Interviewer: How does a binder grip a helical surface where greasy side chains lie among charged ones? That is the problem at this site on a Bacteroidota kinase.

The target: MVILVMGLPGSGKSYFARQLAALTGAEYINSDKVRRVMLEAATYSDKEKWMVYDEMLRMAVVAAGRDVVLDATFYTQALRMAFTRALEETGRVAFIEVVADEALIRERLRRPRRDSDANFEVYKEMKELWEPLSEPHLVLRSTNENIDSLLDQAMEYIHSEIYEQGTDR

The starting minibinder: NFKKKIEKFLKGYFAEVFALYRSFFRKIRKVLKNSSKLSSKSVKEKKKKVVKEFNKEYDKARSEFYSRLDELIEKEKKKKKKKKKQ

In silico complex, binder last:
């Protein structure tokens, strides 16, 4: 099974996705890590964007037959469709969107771990670019205290996707 | 115009890459179809060869695309400089 975990910066997406991958033993593929490896040599930002997703898709294709958790914003319909079309032969593709209250995102970006003003501006920019999901999906609302509840909901959703496809044969 | 040229170029690249994905999955299915006739070690080795071939073809397609994209971008920059000097 391939799981697309998507969400805006500051949503808690990557923390959830890492925990889900660990719980399921899935291959974990993160866009920020791919960007860092690939773009040490690249200088054009539009090339950056599609090159990162292009490499993530190659990595997911090569991992065919294993469970995979893909961790990126996936902010456009075109990106989600490209991944679904490429990976539909591997079996089930599931969508999980991670969100958080804007007040919580603002609070997370105030912590001394980062220079936060640019991070909240990035959040606002990505929010304006965000296209609503049209596919069946799970929405998880991240708080600072509910990771176990999120993982339980995700596991129920994943099992439900397997069961429903089994009944439609 | 330049944006339309880029979009057409990207569409061509993705069509090529999706053909590579379909070929990869076809070859993997063929290895698995024949797996009852082969040892577990032989199946693993055949899968590794398919992956290696796919990555080689994919890297070649991406490298060629990147090189051609850079040429298109440089050509457009030169056109803008000539217009400013005229």

Designer: It has to cover the nonpolar patches while finding partners for nearby charges. All structures and binding outcomes here are computed, not measured. Each candidate is compared with the parent, the best design so far.

Interviewer: What's the predicted binding verdict on F18R?

Designer: Unfavorable: much weaker. In the binder's first helix, Phe18 rests against target Ala82, Arg85 and Ala86. With arginine, no reliable complex emerges, perhaps because a positive charge suits neither the alanines nor Arg85.

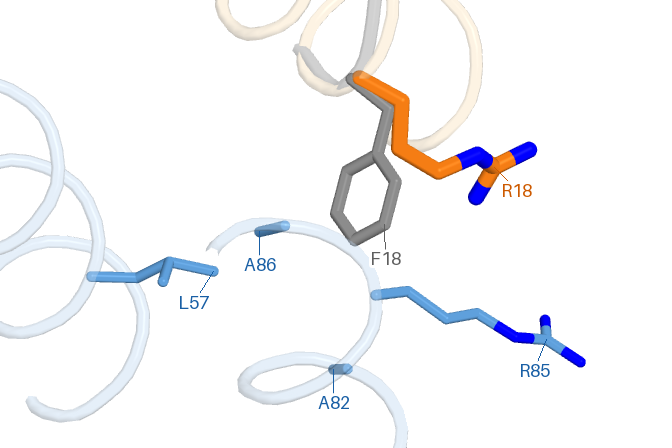
F18R, overlaid on the parent's pose near target Ala82, Arg85 and Ala86, with the old side chain gray, the new orange and the target blue. The close-ups each come from a single predicted structure, whose polar contacts are dashed; the text follows the consensus of the predictions, so the two can differ.

Interviewer: Does F24L leave binding unchanged?

Designer: No, predicted binding goes down. Binder Phe24 covers target Val61 and Val62, whereas leucine only grazes Val61. Neighboring contacts also go, suggesting that this patch needs the ring's reach.

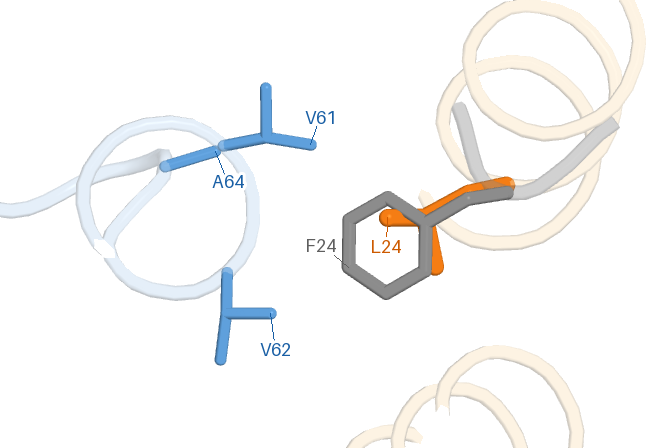
F24L beside target Val61, Val62 and Ala64.

Interviewer: Suppose someone swaps in F18A. Is that an upgrade?

Designer: No, a large predicted downgrade, with no dependable pose. Alanine adds no charge, so losing the ring against target Ala82, Arg85 and Ala86 seems damaging in itself.

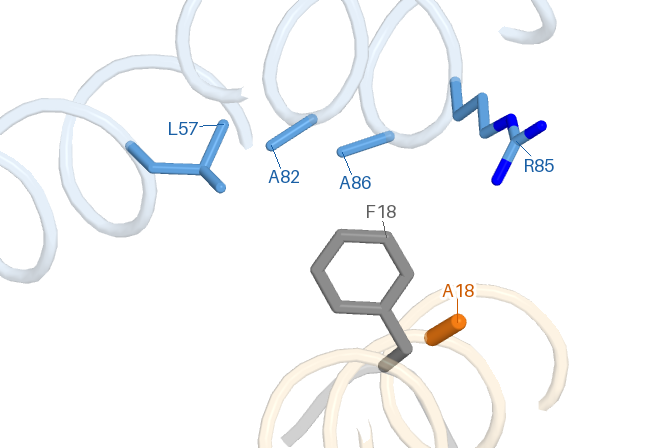
F18A near target Leu57, Ala82, Arg85 and Ala86.

Interviewer: What's the verdict on F18Y+Y58N+R62P?

Designer: Much weaker predicted binding, and the placement is uncertain. Besides altering Phe18, this removes binder Tyr58's hydrogen bonds to target Asp54 and binder Arg62's salt bridges to target Asp54 and Glu55. Proline may disrupt the second helix, but blame can't be divided.

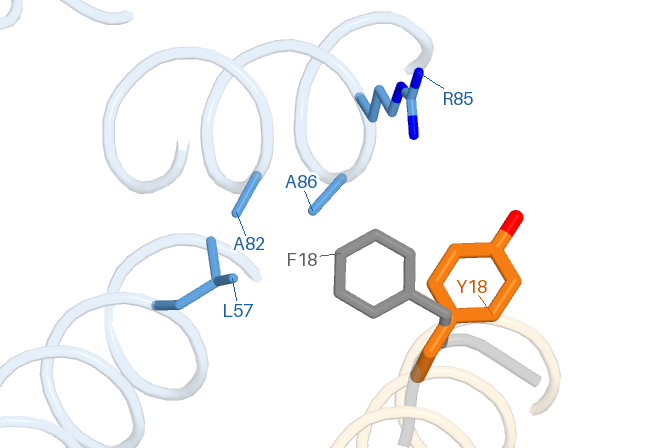
F18Y, overlaid on the parent's pose near target Ala82, Arg85 and Ala86.

Interviewer: Does L10K leave binding unchanged?

Designer: No, predicted binding goes up, making this the parent. Binder Leu10 touches target Trp50, while lysine finds no lasting partner. Binder Tyr13, Phe14 and Tyr66 now meet Trp50, so the benefit may come from aromatic rings settling around it.

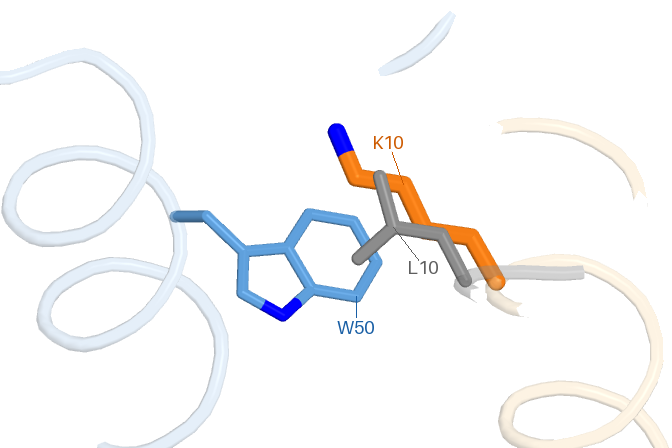
L10K beside target Trp50.

Interviewer: Would F54Y be an upgrade?

Designer: No, a predicted downgrade. In the second helix, either ring lies against target Arg58, Val61 and Val62, but binder Phe25 loses target Ala64 and Glu89. The added hydroxyl may disturb the neighboring packing.

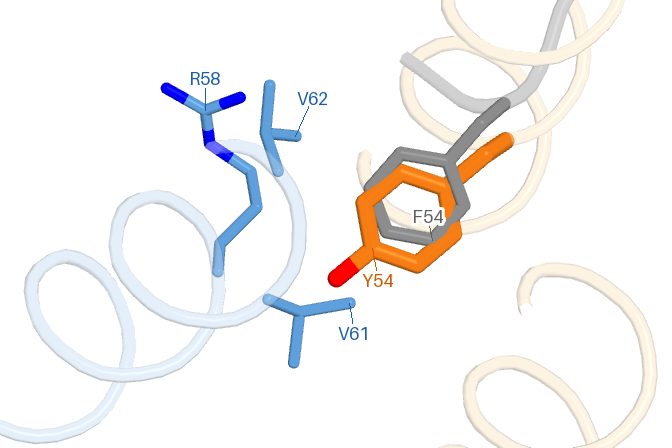
F54Y against target Arg58, Val61 and Val62.

Interviewer: How does R62S fare?

Designer: Favorably: stronger predicted binding, and it becomes the parent. Binder Arg62 pairs with target Glu55 but crowds the similarly charged target Arg58. Serine merely brushes target Asp54, and binder Asp59 now bridges to Arg58. Relieving repulsion plausibly outweighs losing the Glu55 pairing and some Trp50 contact.

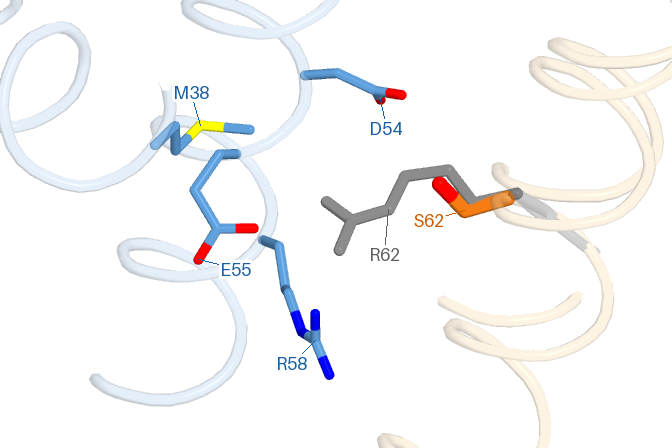
R62S near target Asp54, Glu55 and Arg58.

Interviewer: Is binding the same with Y21L?

Designer: No, it's predicted to fall. Binder Tyr21 sits on target Leu57, Val61 and Ala86. With leucine, the binder docks differently, and this position meets target Lys33, Val34 and Val37. The ring may help fix the original pose.

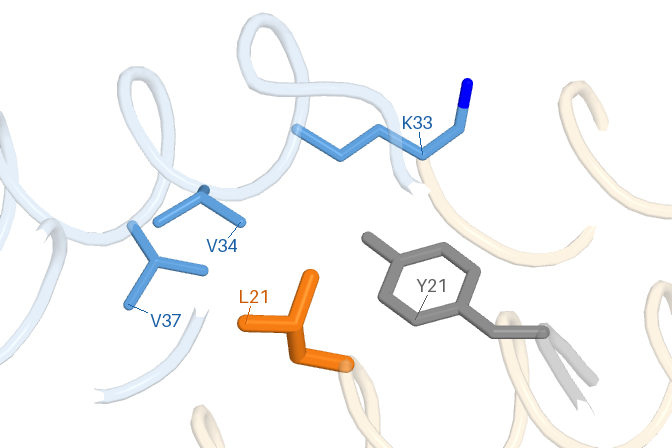
Y21L near target Lys33, Val34 and Val37, with the old binder overlaid on the new pose.

Interviewer: Suppose we take Y21F+F24M+S62N. An upgrade?

Designer: No, a steep predicted downgrade, without a trustworthy pose. Both binder rings altered here touch target Val61, one losing its hydroxyl and the other becoming a flexible chain. Binder Ser62 grows too, so no single swap can be blamed.

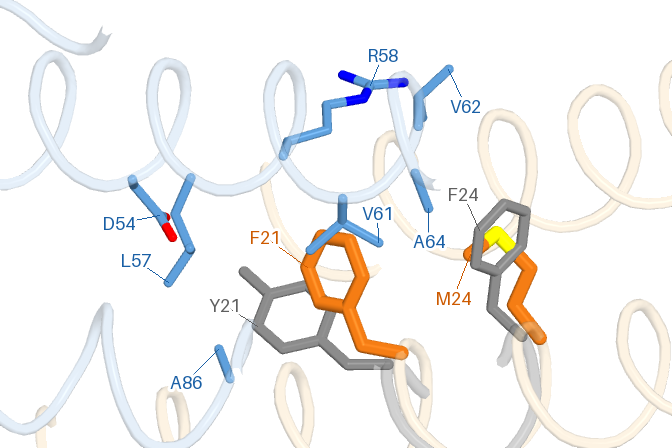
Y21F+F24M, overlaid on the parent's pose near target Leu57, Val61, Val62 and Ala86.

Interviewer: And the verdict on F18I+F24Y+F25W?

Designer: Much weaker predicted binding, with no convincing complex. Binder Phe25 fits against target Val61, Ala64, Glu89 and Thr90. Enlarging it while reshaping both other phenylalanines may spoil the nonpolar fit, though their effects are inseparable.

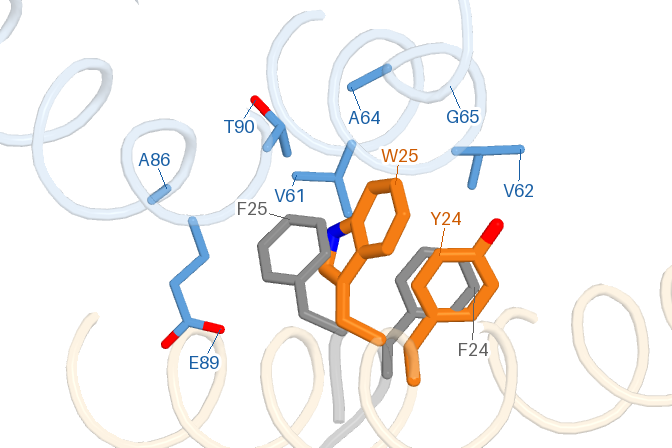
F24Y+F25W near target Val61, Val62, Ala64, Glu89 and Thr90.

Interviewer: Does Y66S leave binding unchanged?

Designer: No, predicted binding drops sharply. Binder Tyr66 leans on target Met51 and hydrogen-bonds to target Asp54. Serine bonds to target Lys47 instead, which apparently can't replace a ring's coverage. Binder Asp59's salt bridge also disappears.

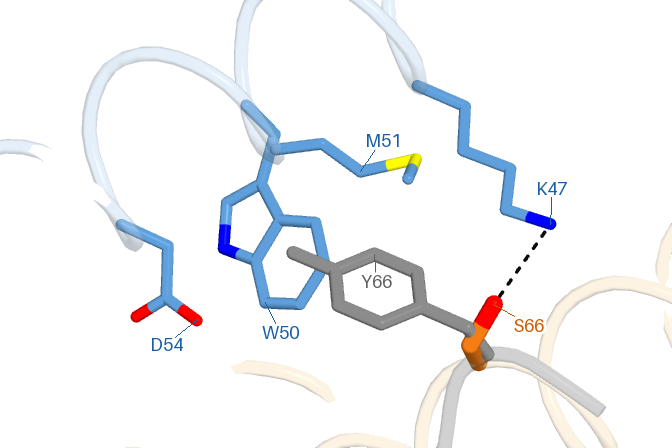
Y66S near target Lys47, Trp50, Met51 and Asp54.

Interviewer: Would R29T improve things?

Designer: No, it's a predicted downgrade. Binder Arg29 forms a salt bridge with target Glu89, which short, neutral threonine can't reproduce. Binder Asp59 loses target Arg58 as well.

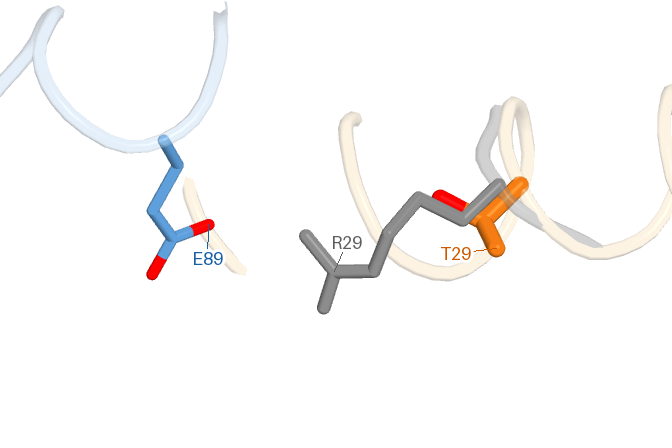
R29T near target Glu89.

Interviewer: What's the call on F18W?

Designer: Unfavorable: weaker predicted binding. Tryptophan keeps target Arg85 and Ala86 but loses Ala82. It does less harm than arginine or alanine did, suggesting that the spot wants a ring, ideally phenylalanine's size.

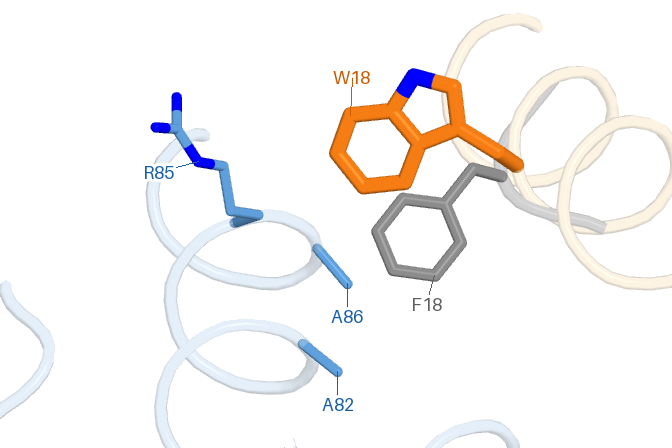
F18W against target Ala82, Arg85 and Ala86.

Interviewer: Does Y58H+F65A+L69Y leave binding where it is?

Designer: No, predicted binding rises, and this becomes the parent. Binder His58 keeps tyrosine's contacts with target Asp54 and Arg58, except the backbone hydrogen bond. Binder Ala65 meets target Trp50, where phenylalanine had no stable contact. Binder Tyr69 retains leucine's contact with target Lys47, adding Trp50 and a hydrogen bond to target Asp46. Binder Phe9 also reaches Trp50, and binder Lys10 pairs with Asp46, though binder Asp59's bridge goes. A closer fit around Trp50 may explain it, but the swaps share the credit.

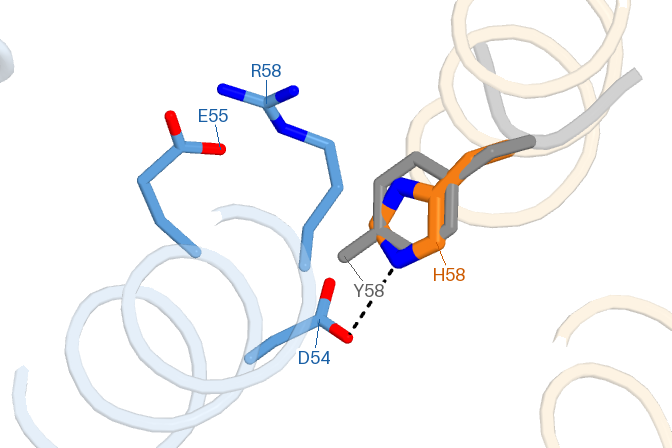
Y58H near target Asp54, Glu55 and Arg58.

Interviewer: Is R22I an upgrade?

Designer: No, more of a wash in the prediction, so the parent stays. Either side chain only skims target Glu89, leaving little to gain or lose.

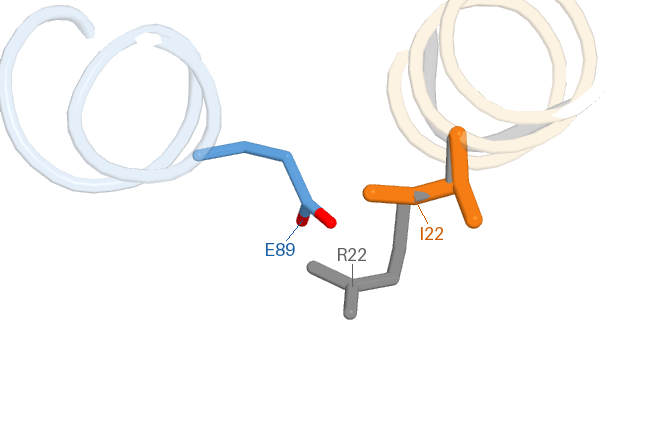
R22I near target Glu89.

Interviewer: What's the verdict on V43T?

Designer: Indifferent: no real predicted change, and it isn't kept. Neither residue holds a contact with the target, so the hydroxyl has nothing there to engage.

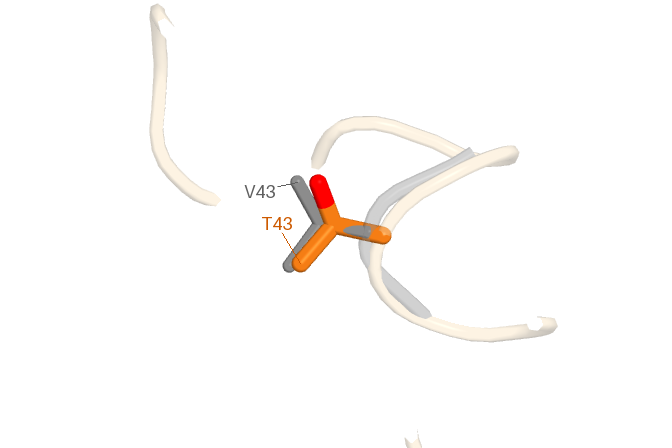
V43T, with no target residue close enough to draw.

Interviewer: Does Y66F leave binding unchanged?

Designer: Yes, essentially, as modelled, and the parent keeps tyrosine. Phenylalanine gives up the hydrogen bond to target Asp54 but still touches it, along with Trp50 and Met51. Given serine's result, the ring appears to matter more than the hydroxyl.

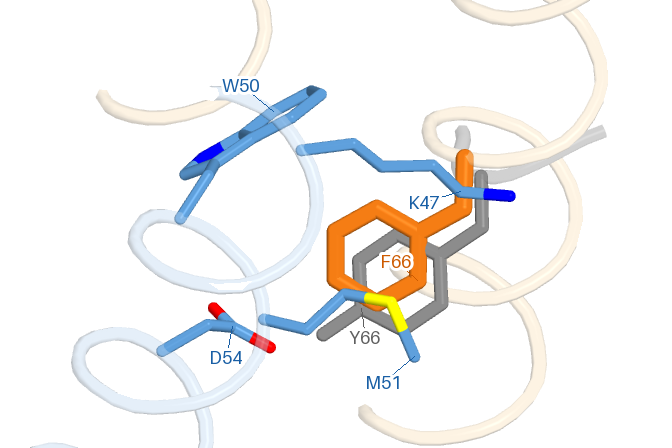
Y66F near target Lys47, Trp50, Met51 and Asp54.

Interviewer: Suppose someone swaps in F9H. An upgrade?

Designer: No, a predicted wash, and it isn't carried forward. Binder Phe9 rests on target Trp50, while histidine hardly reaches it. That contact seems dispensable, perhaps because other residues surround Trp50.

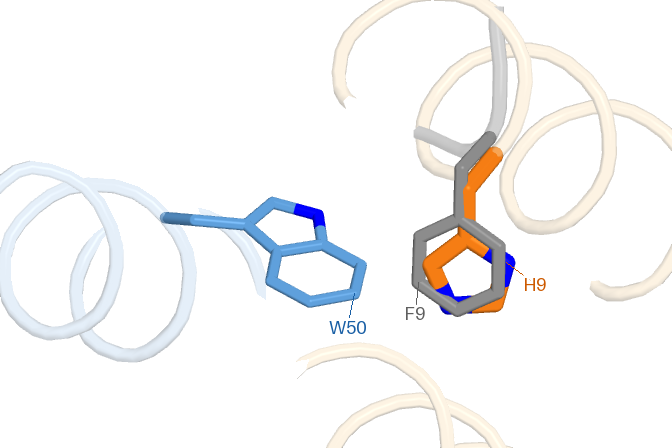
F9H beside target Trp50.

Interviewer: Which design comes out best?

Designer: The one with L10K+R62S+Y58H+F65A+L69Y. Its interface is confidently modelled, and its predicted binding is far stronger than the starting design's.

Its sequence: NFKKKIEKFKKGYFAEVFALYRSFFRKIRKVLKNSSKLSSKSVKEKKKKVVKEFNKEHDKASSEAYSRYDELIEKEKKKKKKKKKQ

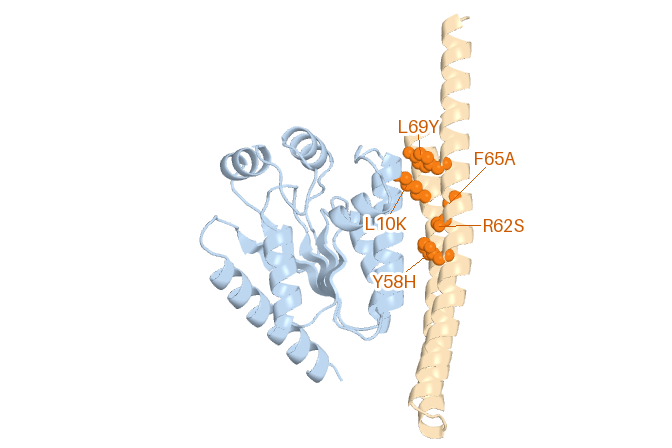
The final complex, with the target pale blue, the binder pale orange and the changed side chains as orange spheres.

Interviewer: So what does this target want from a binder?

Designer: The predictions favor aromatic rings over its nonpolar patches: binder Phe18 against target Arg85 and Ala86, and binder Tyr21, Phe24, Phe25 and Phe54 around target Val61. Binder position 66 wants a ring by target Trp50 and Met51, with the hydroxyl optional. Ala65 and Tyr69 are favored as a set with His58, which hydrogen-bonds to target Asp54.

Among charges, they favor binder Arg29 facing target Glu89, lysine over leucine at binder position 10, and a small neutral residue at 62. Avoid crowding target Arg58 with positive charge, stripping the rings at binder positions 18, 21, 24 or 66, or enlarging those at 18 or 54.